# An antibody interface on a DUF2442 protein

Target, a bacterial DUF2442 domain-containing protein (possibly a single domain of it): MLHVTFASHLGGHRLHLCFNDGTAGDIDLATNLDGPIFEPLRNVEYFANFDLSGPTLEWPNGADFAPEYLRDLVLDSASVTHADG

Starting antibody Fv, with heavy-chain and light-chain variable domains: VH: QVQLQQSGAELARPGASVKLSCKASGYDLLRQPMQWLKQRPGQGLEWIGAIVMLNGITKFTQKFKDKATLTADKSSTTAYMQLSSLASEDSAVYYCARATGGVPFGGYWGQGTTLTVSS VL: QAVVTQESALTTSPGETVTLTCRSSTGAVAKKNFVNWVQEKPDHLFTGLIGGTSNREPGVPARFSGSLIGDKAALIITGAQTEDEAIYFCALQYNQLFVFGGGTKLTVL

Structure prediction before any mutation:
Amino acid sequence: MLHVTFASHLGGHRLHLCFNDGTAGDIDLATNLDGPIFEPLRNVEYFANFDLSGPTLEWPNGADFAPEYLRDLVLDSASVTHADG
Amino acid sequence: QVQLQQSGAELARPGASVKLSCKASGYDLLRQPMQWLKQRPGQGLEWIGAIVMLNGITKFTQKFKDKATLTADKSSTTAYMQLSSLASEDSAVYYCARATGGVPFGGYWGQGTTLTVSS
Amino acid sequence: QAVVTQESALTTSPGETVTLTCRSSTGAVAKKNFVNWVQEKPDHLFTGLIGGTSNREPGVPARFSGSLIGDKAALIITGAQTEDEAIYFCALQYNQLFVFGGGTKLTVL
């Protein structure tokens, strides 16, 4: 079962993420916060206050992201970075 | 295959500082956290903190946030830990370790560096 | 600060089932603690056995299993072998930080 093993806030809505399948990299969630449950996460201080109580990031209001969704974002960012280099 | 080579044993006096190194070779060295651990005889392992070489981000257990400073040199893939204001309780073996396959402590460990603090 | 407690030593025999436990000072160990079990053999040979409480790492023998039992995490070795003689550490995650237990020295006679 896929899960997040390490997460660190980089500033803004950016995170460094590692997964139990060895995937790792940086993502920016600024454009992924649509919907009422994600609205508090637009505030950077609130966004930084996440926890890893389960297989993924969770915020105090219960907002979370599927681990697979986050991993796909990491892979997409790595693919773009690799292609540009 | 990742390999971690740590610097040699250190002898220091109380109040001094020491900088330990952990040179990594292999693959995917910049994105996976390099972790540091302390092992005193009879007291098990303590997690000190971690650094991601790619972006310099660090995390520390509260006990060590004012004791340890973590840095890295991306070009040499070497992580460093500086321990300050040394005291007798800092005498221990220190390990660097890297997560593998998503398991924080599953794969690659350095051989350990023994630090002795004596007056 | 959380304290993680393990048995200091256990003795078993080849073929026996042995259970190592891992207790948290903050309360019952739960899935959110993502318990890791690590084996240390002579010459500083560290091997990750279990991550995420019960997930066996690739290449780890099936005789090793992890679970939550009561308020504790457990590493169960079903049919211990002489090569399982080692020190076993558990590590609990608390909000992305790790706390290790003191280690259990397992002797297989």
């Amino acid at each position: 079962m896929l899960h997040v093993t390490f997460a660190s806030h980089l500033g803004g809505h950016r995170l460094h993420l590692c997964f139990n399948d060895g995937t790792a990299g940086d993502i920016d969630l600024a454009t992924n916060l649509d919907g009422p449950i994600f609205e508090p996460l637009r505030n950077v201080e609130y966004f930084a206050n996440f926890d890893l109580s389960g297989p993924t990031l969770e915020w105090p209001n219960g907002a979370d992201f599927a681990p697979e969704y986050l991993r796909d974002l990491v892979l997409d960012s790595a693919s773009v970075t690799h292609a540009d280099g | 295959q990742v390999q971690l080579q740590q610097s040699g044993a250190e002898l220091a006096r109380p109040g001094a500082s020491v900088k330990l190194s952990c040179k990594a070779s292999g693959y995917d060295l910049l994105r996976q956290p390099m972790q540091w651990l302390k092992q005193r005889p009879g007291q098990g392992l303590e997690w000190i903190g971690a650094i991601v070489m790619l972006n310099g981000i660090t995390k520390f257990t509260q006990k060590f946030k004012d004791k340890a400073t973590l840095t890295a040199d991306k070009s040499s893939t070497t992580a460093y830990m500086q321990l300050s204001s040394l005291a007798s309780e800092d005498s221990a073996v220190y390990y660097c370790a890297r997560a593998t396959g998503g398991v924080p402590f599953g794969g690659y460990w350095g051989q350990g560096t023994t630090l002795t603090v004596s007056s | 600060q959380a304290v993680v407690t393990q048995e200091s030593a256990l003795t078993t025999s080849p073929g026996e089932t042995v259970t190592l436990t891992c207790r948290s000072s903050t309360g019952a160990v739960a899935k959110k603690n993502f318990v890791n079990w690590v084996q240390e053999k002579p010459d500083h040979l560290f091997t990750g056995l279990i991550g995420g409480t019960s997930n066996r790492e690739p290449g780890v023998p099936a005789r090793f299993s992890g679970s939550l039992i009561g308020d504790k995490a457990a590493l169960i070795i079903t049919g211990a072998q002489t090569e399982d003689e080692a020190i076993y550490f558990c590590a609990l995650q608390y909000n992305q930080l790790f706390v290790f237990g003191g280690g259990t020295k397992l002797t297989v006679l």

Residues are numbered sequentially along each chain, rather than by an antibody convention. All structures and changes in binding were computed, and none was checked by experiment.

## The site

The modelled site covered target strands running through F6, S8, H16, C18 and A24, together with loops around target N20 and G54. In the starting design, heavy-chain P33 and V52 rested against target F6, while heavy-chain R31, Q32 and K59 hydrogen-bonded to the target backbone. Light-chain F34 lay against target H3, G54 and P55, and light-chain Q96 met target A7 and L52.

Each mutant was made from, and compared with, the best design so far, called the parent.

## Heavy-chain loops along the target's strands and N20 loop

The first mutant changed I to T at position 57 of the heavy chain and was predicted to improve binding. In CDR-H2, the isoleucine had rested against target S8 and L10. Threonine gave up L10 but stayed against S8 and formed a hydrogen bond with it. Both side chains branch at the beta carbon, so the likely benefit was a hydroxyl partner for the serine within a similar shape. This mutant became the parent.

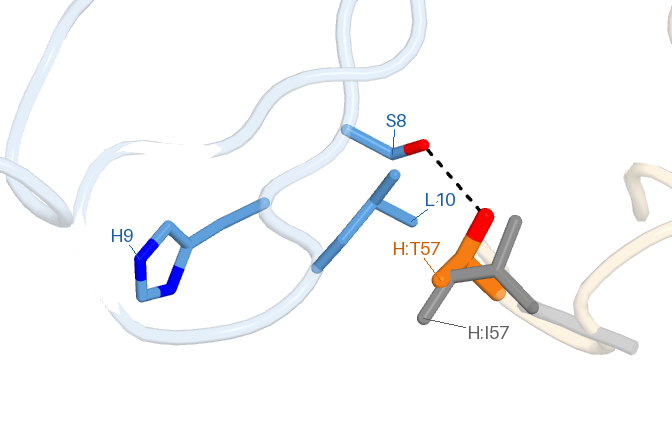
Heavy-chain I to T at position 57, with the old side chain in gray, the new one in orange, and target S8, H9 and L10 in blue. Dashes in these pictures mark polar contacts in a single prediction; some don't hold up in repeat predictions, and the text doesn't count them.

Changing G to Y at position 101 of the heavy chain gave a mutant that ranked lower. This CDR-H3 glycine had only grazed target N20, D21 and G22. Tyrosine also brushed target F19 but made no firm contact, so the ring apparently offered little in return for its bulk and the loss of glycine's flexibility.

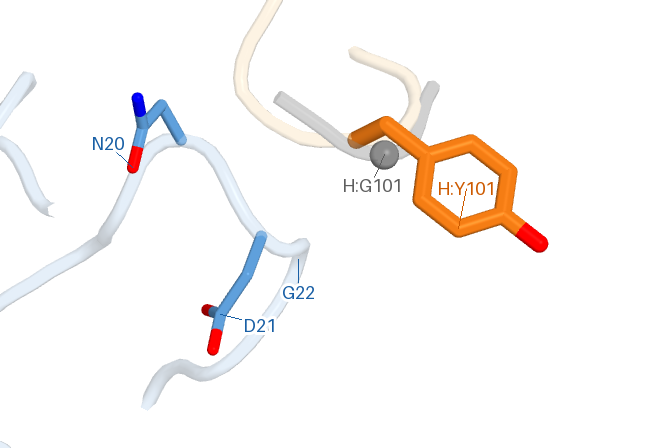
Heavy-chain G to Y at position 101, beside target N20, D21 and G22.

Next door, G to Y at position 102 of the heavy chain was predicted to impair binding severely. The glycine had skimmed target T5, F19, N20 and G22. The mutant could not be placed reliably on the target, leaving its contacts unknown. A large ring may have been hard to fit where CDR-H3 passed so near the surface.

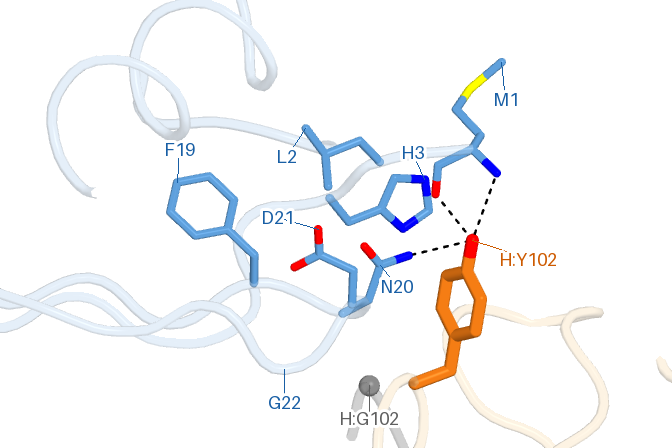
Heavy-chain G to Y at position 102, with target M1 to H3 and F19 to G22.

The mutant with R to P at position 31 of the heavy chain underperformed in silico. In CDR-H1, arginine had lain against target H16 and A24 while its backbone hydrogen-bonded to H16. Proline kept that bond but lost the packing, and heavy-chain N55 also lost its contact with target L10. The long arginine side chain therefore seemed to supply useful surface that a compact proline could not.

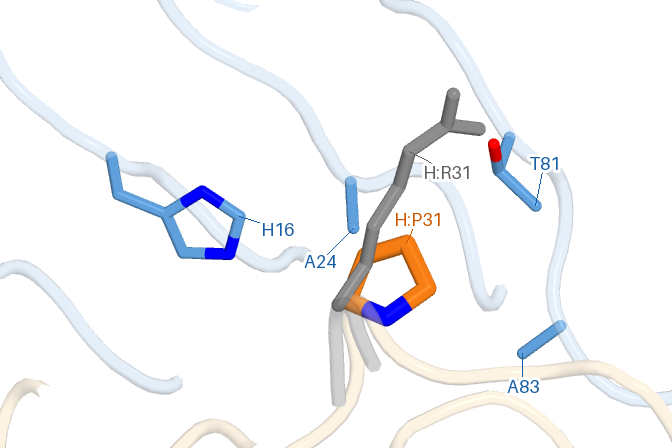
Heavy-chain R to P at position 31, near target H16 and A24.

An edit of N to L at position 55 of the heavy chain was predicted to be harmful. The CDR-H2 asparagine had contacted target L10, and leucine reached both L10 and target H16. Elsewhere, heavy-chain G101 gained a backbone hydrogen bond with target G22, while heavy-chain R31 lost its packing against target A24. These mixed changes did not clearly explain the result, although they suggested that added nonpolar contact alone was insufficient here.

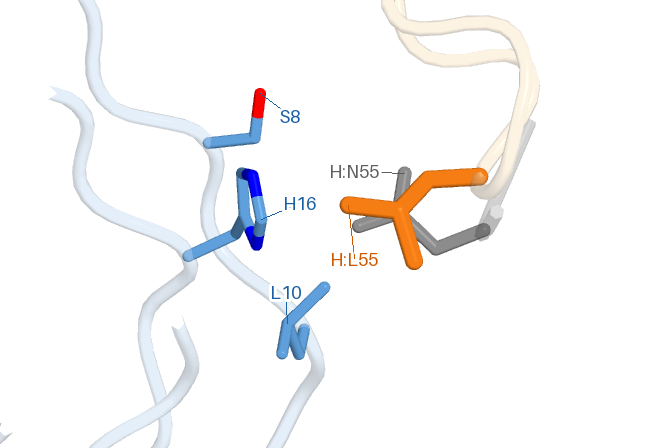
Heavy-chain N to L at position 55, with target S8, L10 and H16.

With G to F at position 101 of the heavy chain, the mutant ranked far lower than the parent. Like tyrosine, phenylalanine added only a glancing approach to target F19 to glycine's faint contacts with target N20, D21 and G22. Neither ring found a surface to settle on, but the contacts did not show why phenylalanine fared worse.

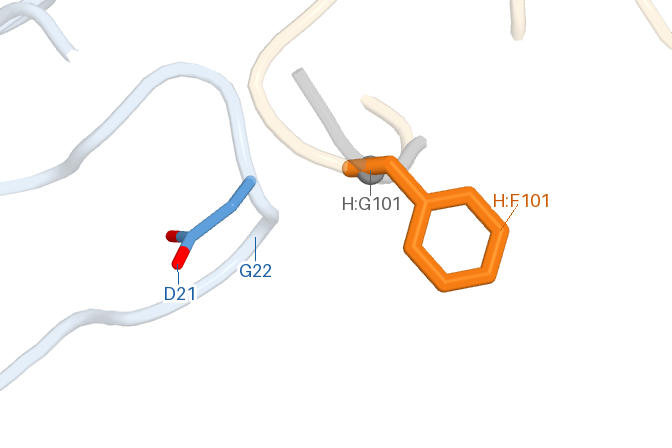
Heavy-chain G to F at position 101, next to target D21 and G22.

## The strand surface around target T5, L10 and C18

In the light chain, Q to Y at position 93 was predicted to be very harmful. This CDR-L3 glutamine had made only marginal contact with target T5 and L52, and the mutant yielded no dependable model of the complex. Tyrosine may have crowded the interface or altered the loop. A residue that makes little contact does not necessarily have free space around it.

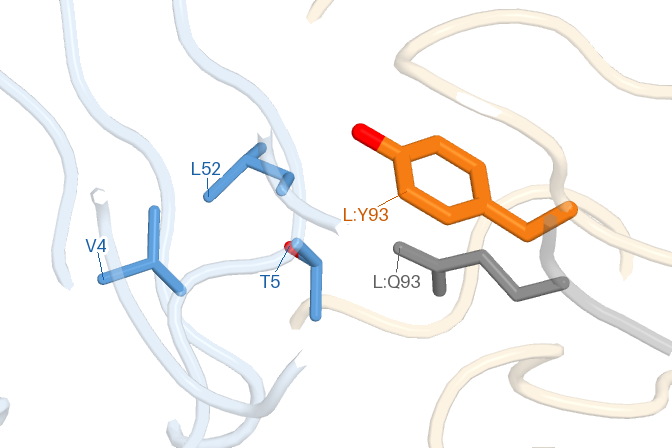
Light-chain Q to Y at position 93, with target V4, T5 and L52.

The mutant carrying P to Q at position 33 of the heavy chain underperformed by a wide margin in silico. The CDR-H1 proline had sat against target F6 and C18, whereas the mutant's placement was uncertain. Proline offers a compact nonpolar ring and restrains the backbone, and either property could have suited this hydrophobic patch better than a flexible, polar glutamine.

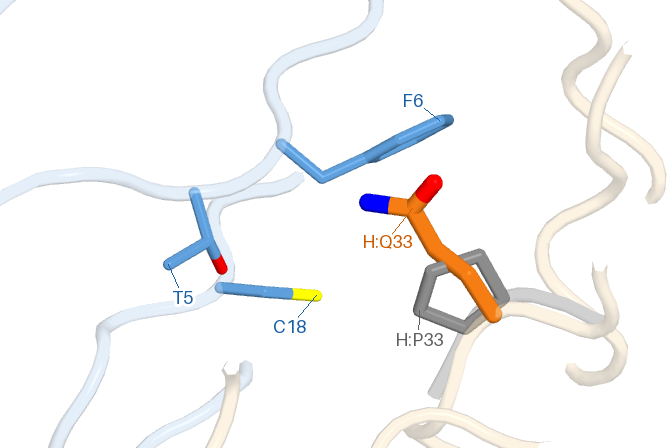
Heavy-chain P to Q at position 33, overlaid on the parent's pose, with target T5, F6 and C18.

Changing N to S at position 55 of the heavy chain was predicted to impair binding greatly. Asparagine had leaned on target L10, but with serine no trustworthy arrangement of the complex emerged. Serine is polar but shorter, so one plausible reading was that this position needed enough length to reach the target.

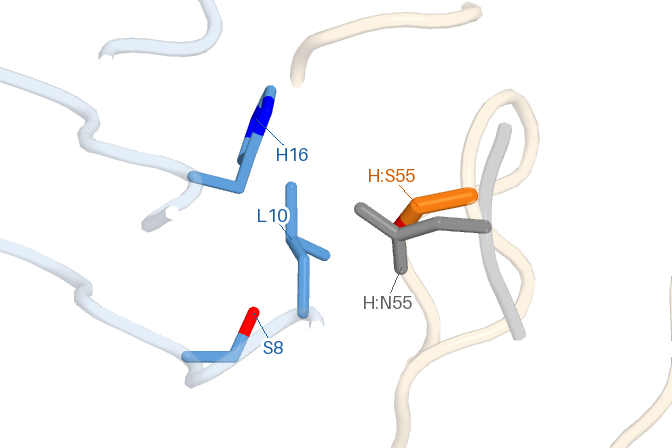
Heavy-chain N to S at position 55, near target S8, L10 and H16.

A mutant with Q to Y at position 32 of the heavy chain ranked much lower. The CDR-H1 glutamine had hydrogen-bonded to the backbone of target G22, and the tyrosine complex was too uncertain to interpret. Such a bond depends on distance and angle, which a hydroxyl on a rigid ring probably could not reproduce.

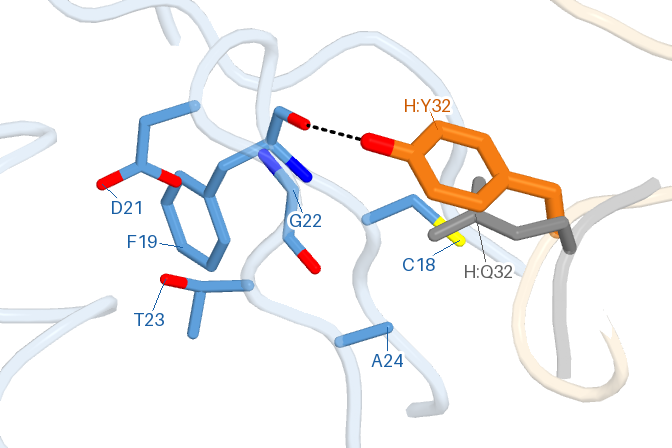
Heavy-chain Q to Y at position 32, with target C18, F19 and D21 to A24.

## Heavy-chain contacts at target G22 and S8

The edit G to T at position 101 of the heavy chain was predicted to impair binding. Threonine, like glycine, stayed at the fringe of target N20, D21 and G22, so the contacts offered no explanation. Since even this modest side chain carried a cost, the loop may have relied on a backbone shape that glycine adopts more easily.

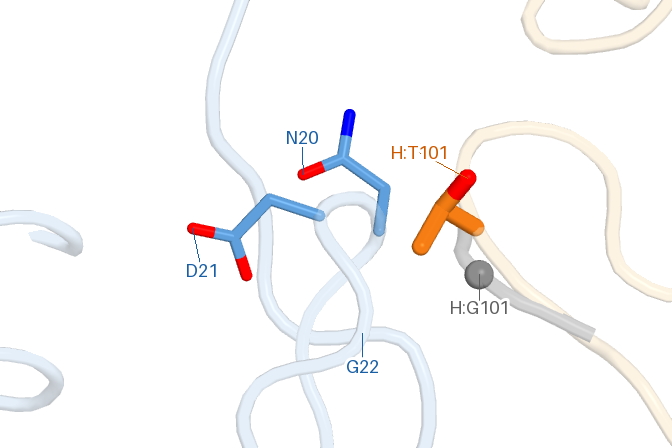
Heavy-chain G to T at position 101, beside target N20, D21 and G22.

With T to A at position 57 of the heavy chain, the mutant underperformed the parent in silico. Alanine lost threonine's hydrogen bond to target S8 and hardly reached that residue. A backbone hydrogen bond appeared between heavy-chain G101 and target G22 but evidently did not compensate. The comparison supported the idea that threonine's hydroxyl and close fit were useful.

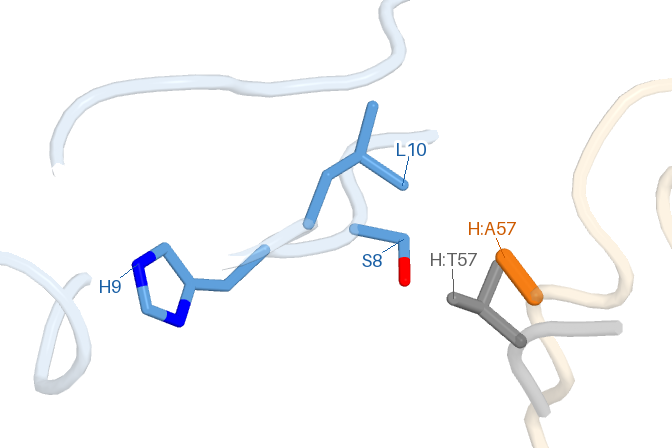
Heavy-chain T to A at position 57, with target S8, H9 and L10.

Changing G to L at position 102 of the heavy chain was predicted to be harmful. Of glycine's light contacts with target T5, F19, N20 and G22, leucine retained only the one with N20. The larger residue thus reached less of the target, perhaps because the loop had to shift to make room for it.

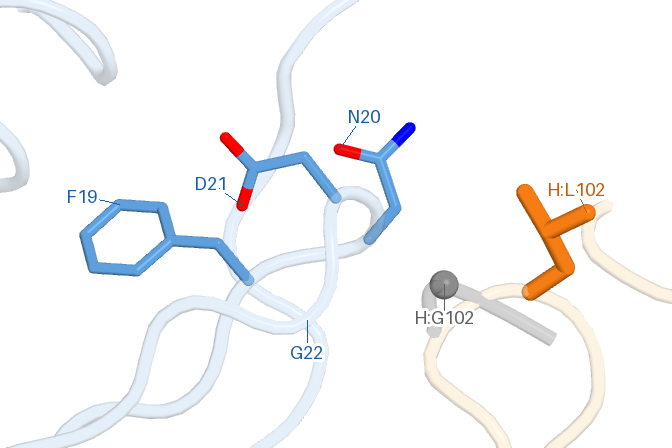
Heavy-chain G to L at position 102, alongside target F19 to G22.

The mutant with T to L at position 57 of the heavy chain ranked far lower. The edit removed the hydroxyl that had bonded to target S8, and the resulting complex could not be modelled with confidence. The starting isoleucine had also lacked a hydroxyl yet sat against target S8 and L10, so leucine's different branching may have mattered too.

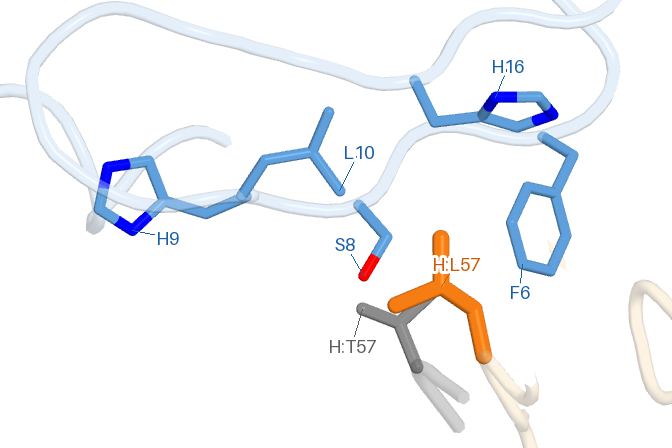
Heavy-chain T to L at position 57, among target F6, S8, H9, L10 and H16.

An edit of G to S at position 102 of the heavy chain underperformed in silico. In place of glycine's loose contacts, serine formed a backbone-to-backbone hydrogen bond with target N20, a gain that left the outcome unexplained. Taken with tyrosine and leucine, it suggested that glycine's small size or flexibility was worth more than the added bond.

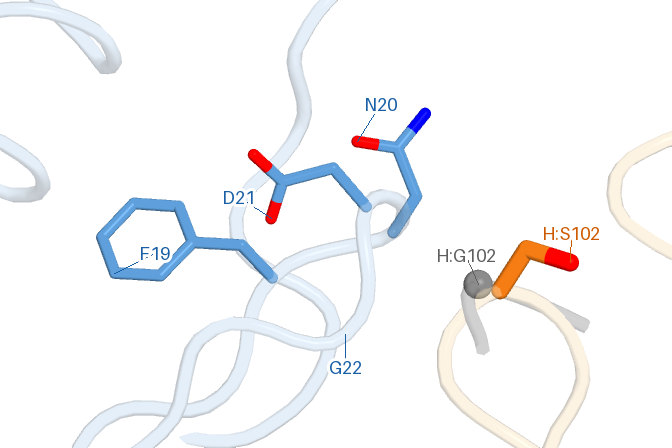
Heavy-chain G to S at position 102, with target F19 to G22.

Changing G to L at position 101 of the heavy chain was predicted to be strongly harmful. Glycine had lain lightly along target N20, D21 and G22, whereas the mutant had no well-defined placement. Aromatic, polar and aliphatic replacements had now all ranked below glycine, consistent with a constraint on space or loop shape. The parent still carried only the threonine edit at heavy-chain position 57.

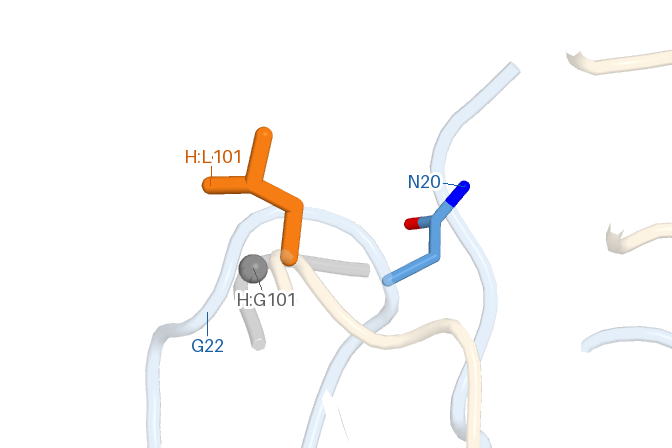
Heavy-chain G to L at position 101, near target N20 and G22.

## CDR-L1 at target G54 and CDR-H2 at target L10

The mutant with K to D at position 32 of the light chain outperformed the parent in silico. Lysine had only brushed target S53 and G54, while aspartate settled against G54. A glycine leaves the target backbone exposed, and a short side chain may have fitted there more easily. The edit also reversed the charge, but no salt bridge appeared, and the effects of size and charge could not be separated. This mutant became the parent.

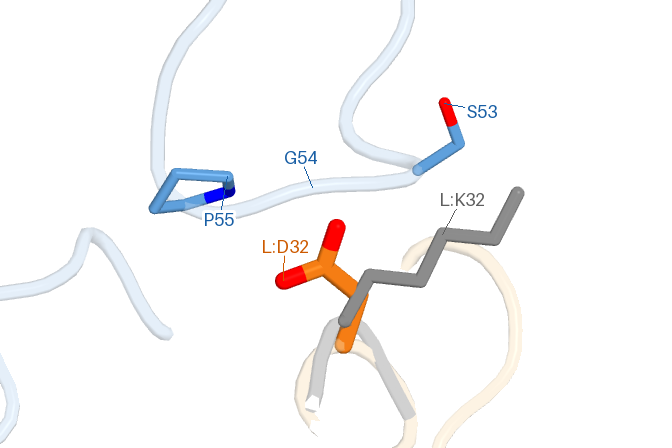
Light-chain K to D at position 32, beside target S53, G54 and P55.

Changing N to H at position 55 of the heavy chain was predicted to be helpful. Histidine kept asparagine's contact with target L10, added packing against target H16 and hydrogen-bonded to target D26. Leucine had also reached H16 but could not form that bond, and serine was probably too short. Histidine's advantage therefore seemed to lie in combining reach, a flat surface and a polar nitrogen. The edit was carried forward.

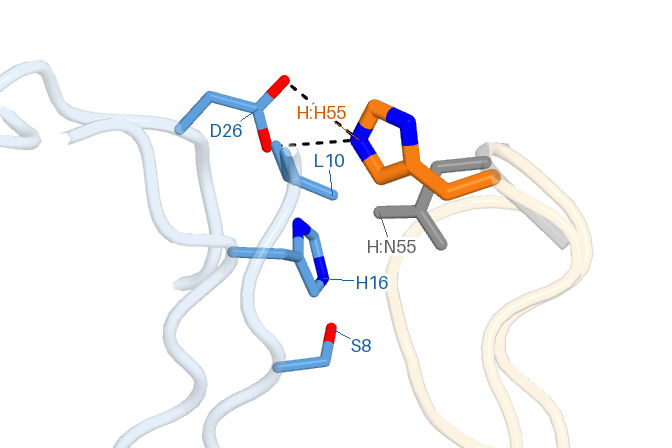
Heavy-chain N to H at position 55, with target S8, L10, H16 and D26.

## The whole interface

The best design combined I to T at position 57 and N to H at position 55 of the heavy chain with K to D at position 32 of the light chain. It ranked far higher than the starting design, and its interface was predicted with confidence.

Final sequence: VH: QVQLQQSGAELARPGASVKLSCKASGYDLLRQPMQWLKQRPGQGLEWIGAIVMLHGTTKFTQKFKDKATLTADKSSTTAYMQLSSLASEDSAVYYCARATGGVPFGGYWGQGTTLTVSS VL: QAVVTQESALTTSPGETVTLTCRSSTGAVAKDNFVNWVQEKPDHLFTGLIGGTSNREPGVPARFSGSLIGDKAALIITGAQTEDEAIYFCALQYNQLFVFGGGTKLTVL

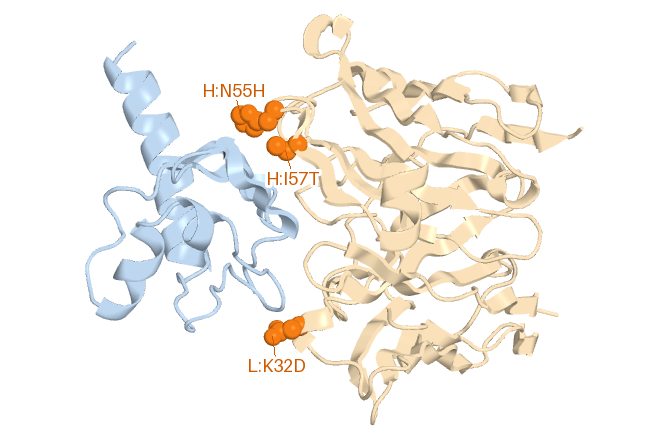
The final complex, with the target in pale blue, the binder in pale orange and the side chains that differ from the start as orange spheres.

On the target strands, the predictions favored keeping CDR-H1 intact: a compact heavy-chain P33 against target F6 and C18, a long heavy-chain R31 across target H16 and A24, and the amide of heavy-chain Q32 at the backbone of target G22. In CDR-H2 they favored side chains that both packed and hydrogen-bonded, namely heavy-chain T57 at target S8 and heavy-chain H55 among target L10, H16 and D26. Beside target G54, the short, acidic light-chain D32 was preferred to lysine.

Other residues supported the modelled interface but were never varied. Heavy-chain V52 and K59 and light-chain Q96 lay against target F6, with the latter two bonding to the backbone of target A7. Light-chain F34 covered target H3, G54 and P55, and light-chain N95 hydrogen-bonded to target D51 and the backbone of target L52.

The predictions disfavored replacing heavy-chain G101 or G102, putting tyrosine at light-chain position 93, and using leucine or a very short side chain at heavy-chain positions 55 and 57. Overall, they favored a binder that kept glycine where CDR-H3 skimmed the target and placed well-fitting polar side chains where a hydrogen-bond partner was within reach.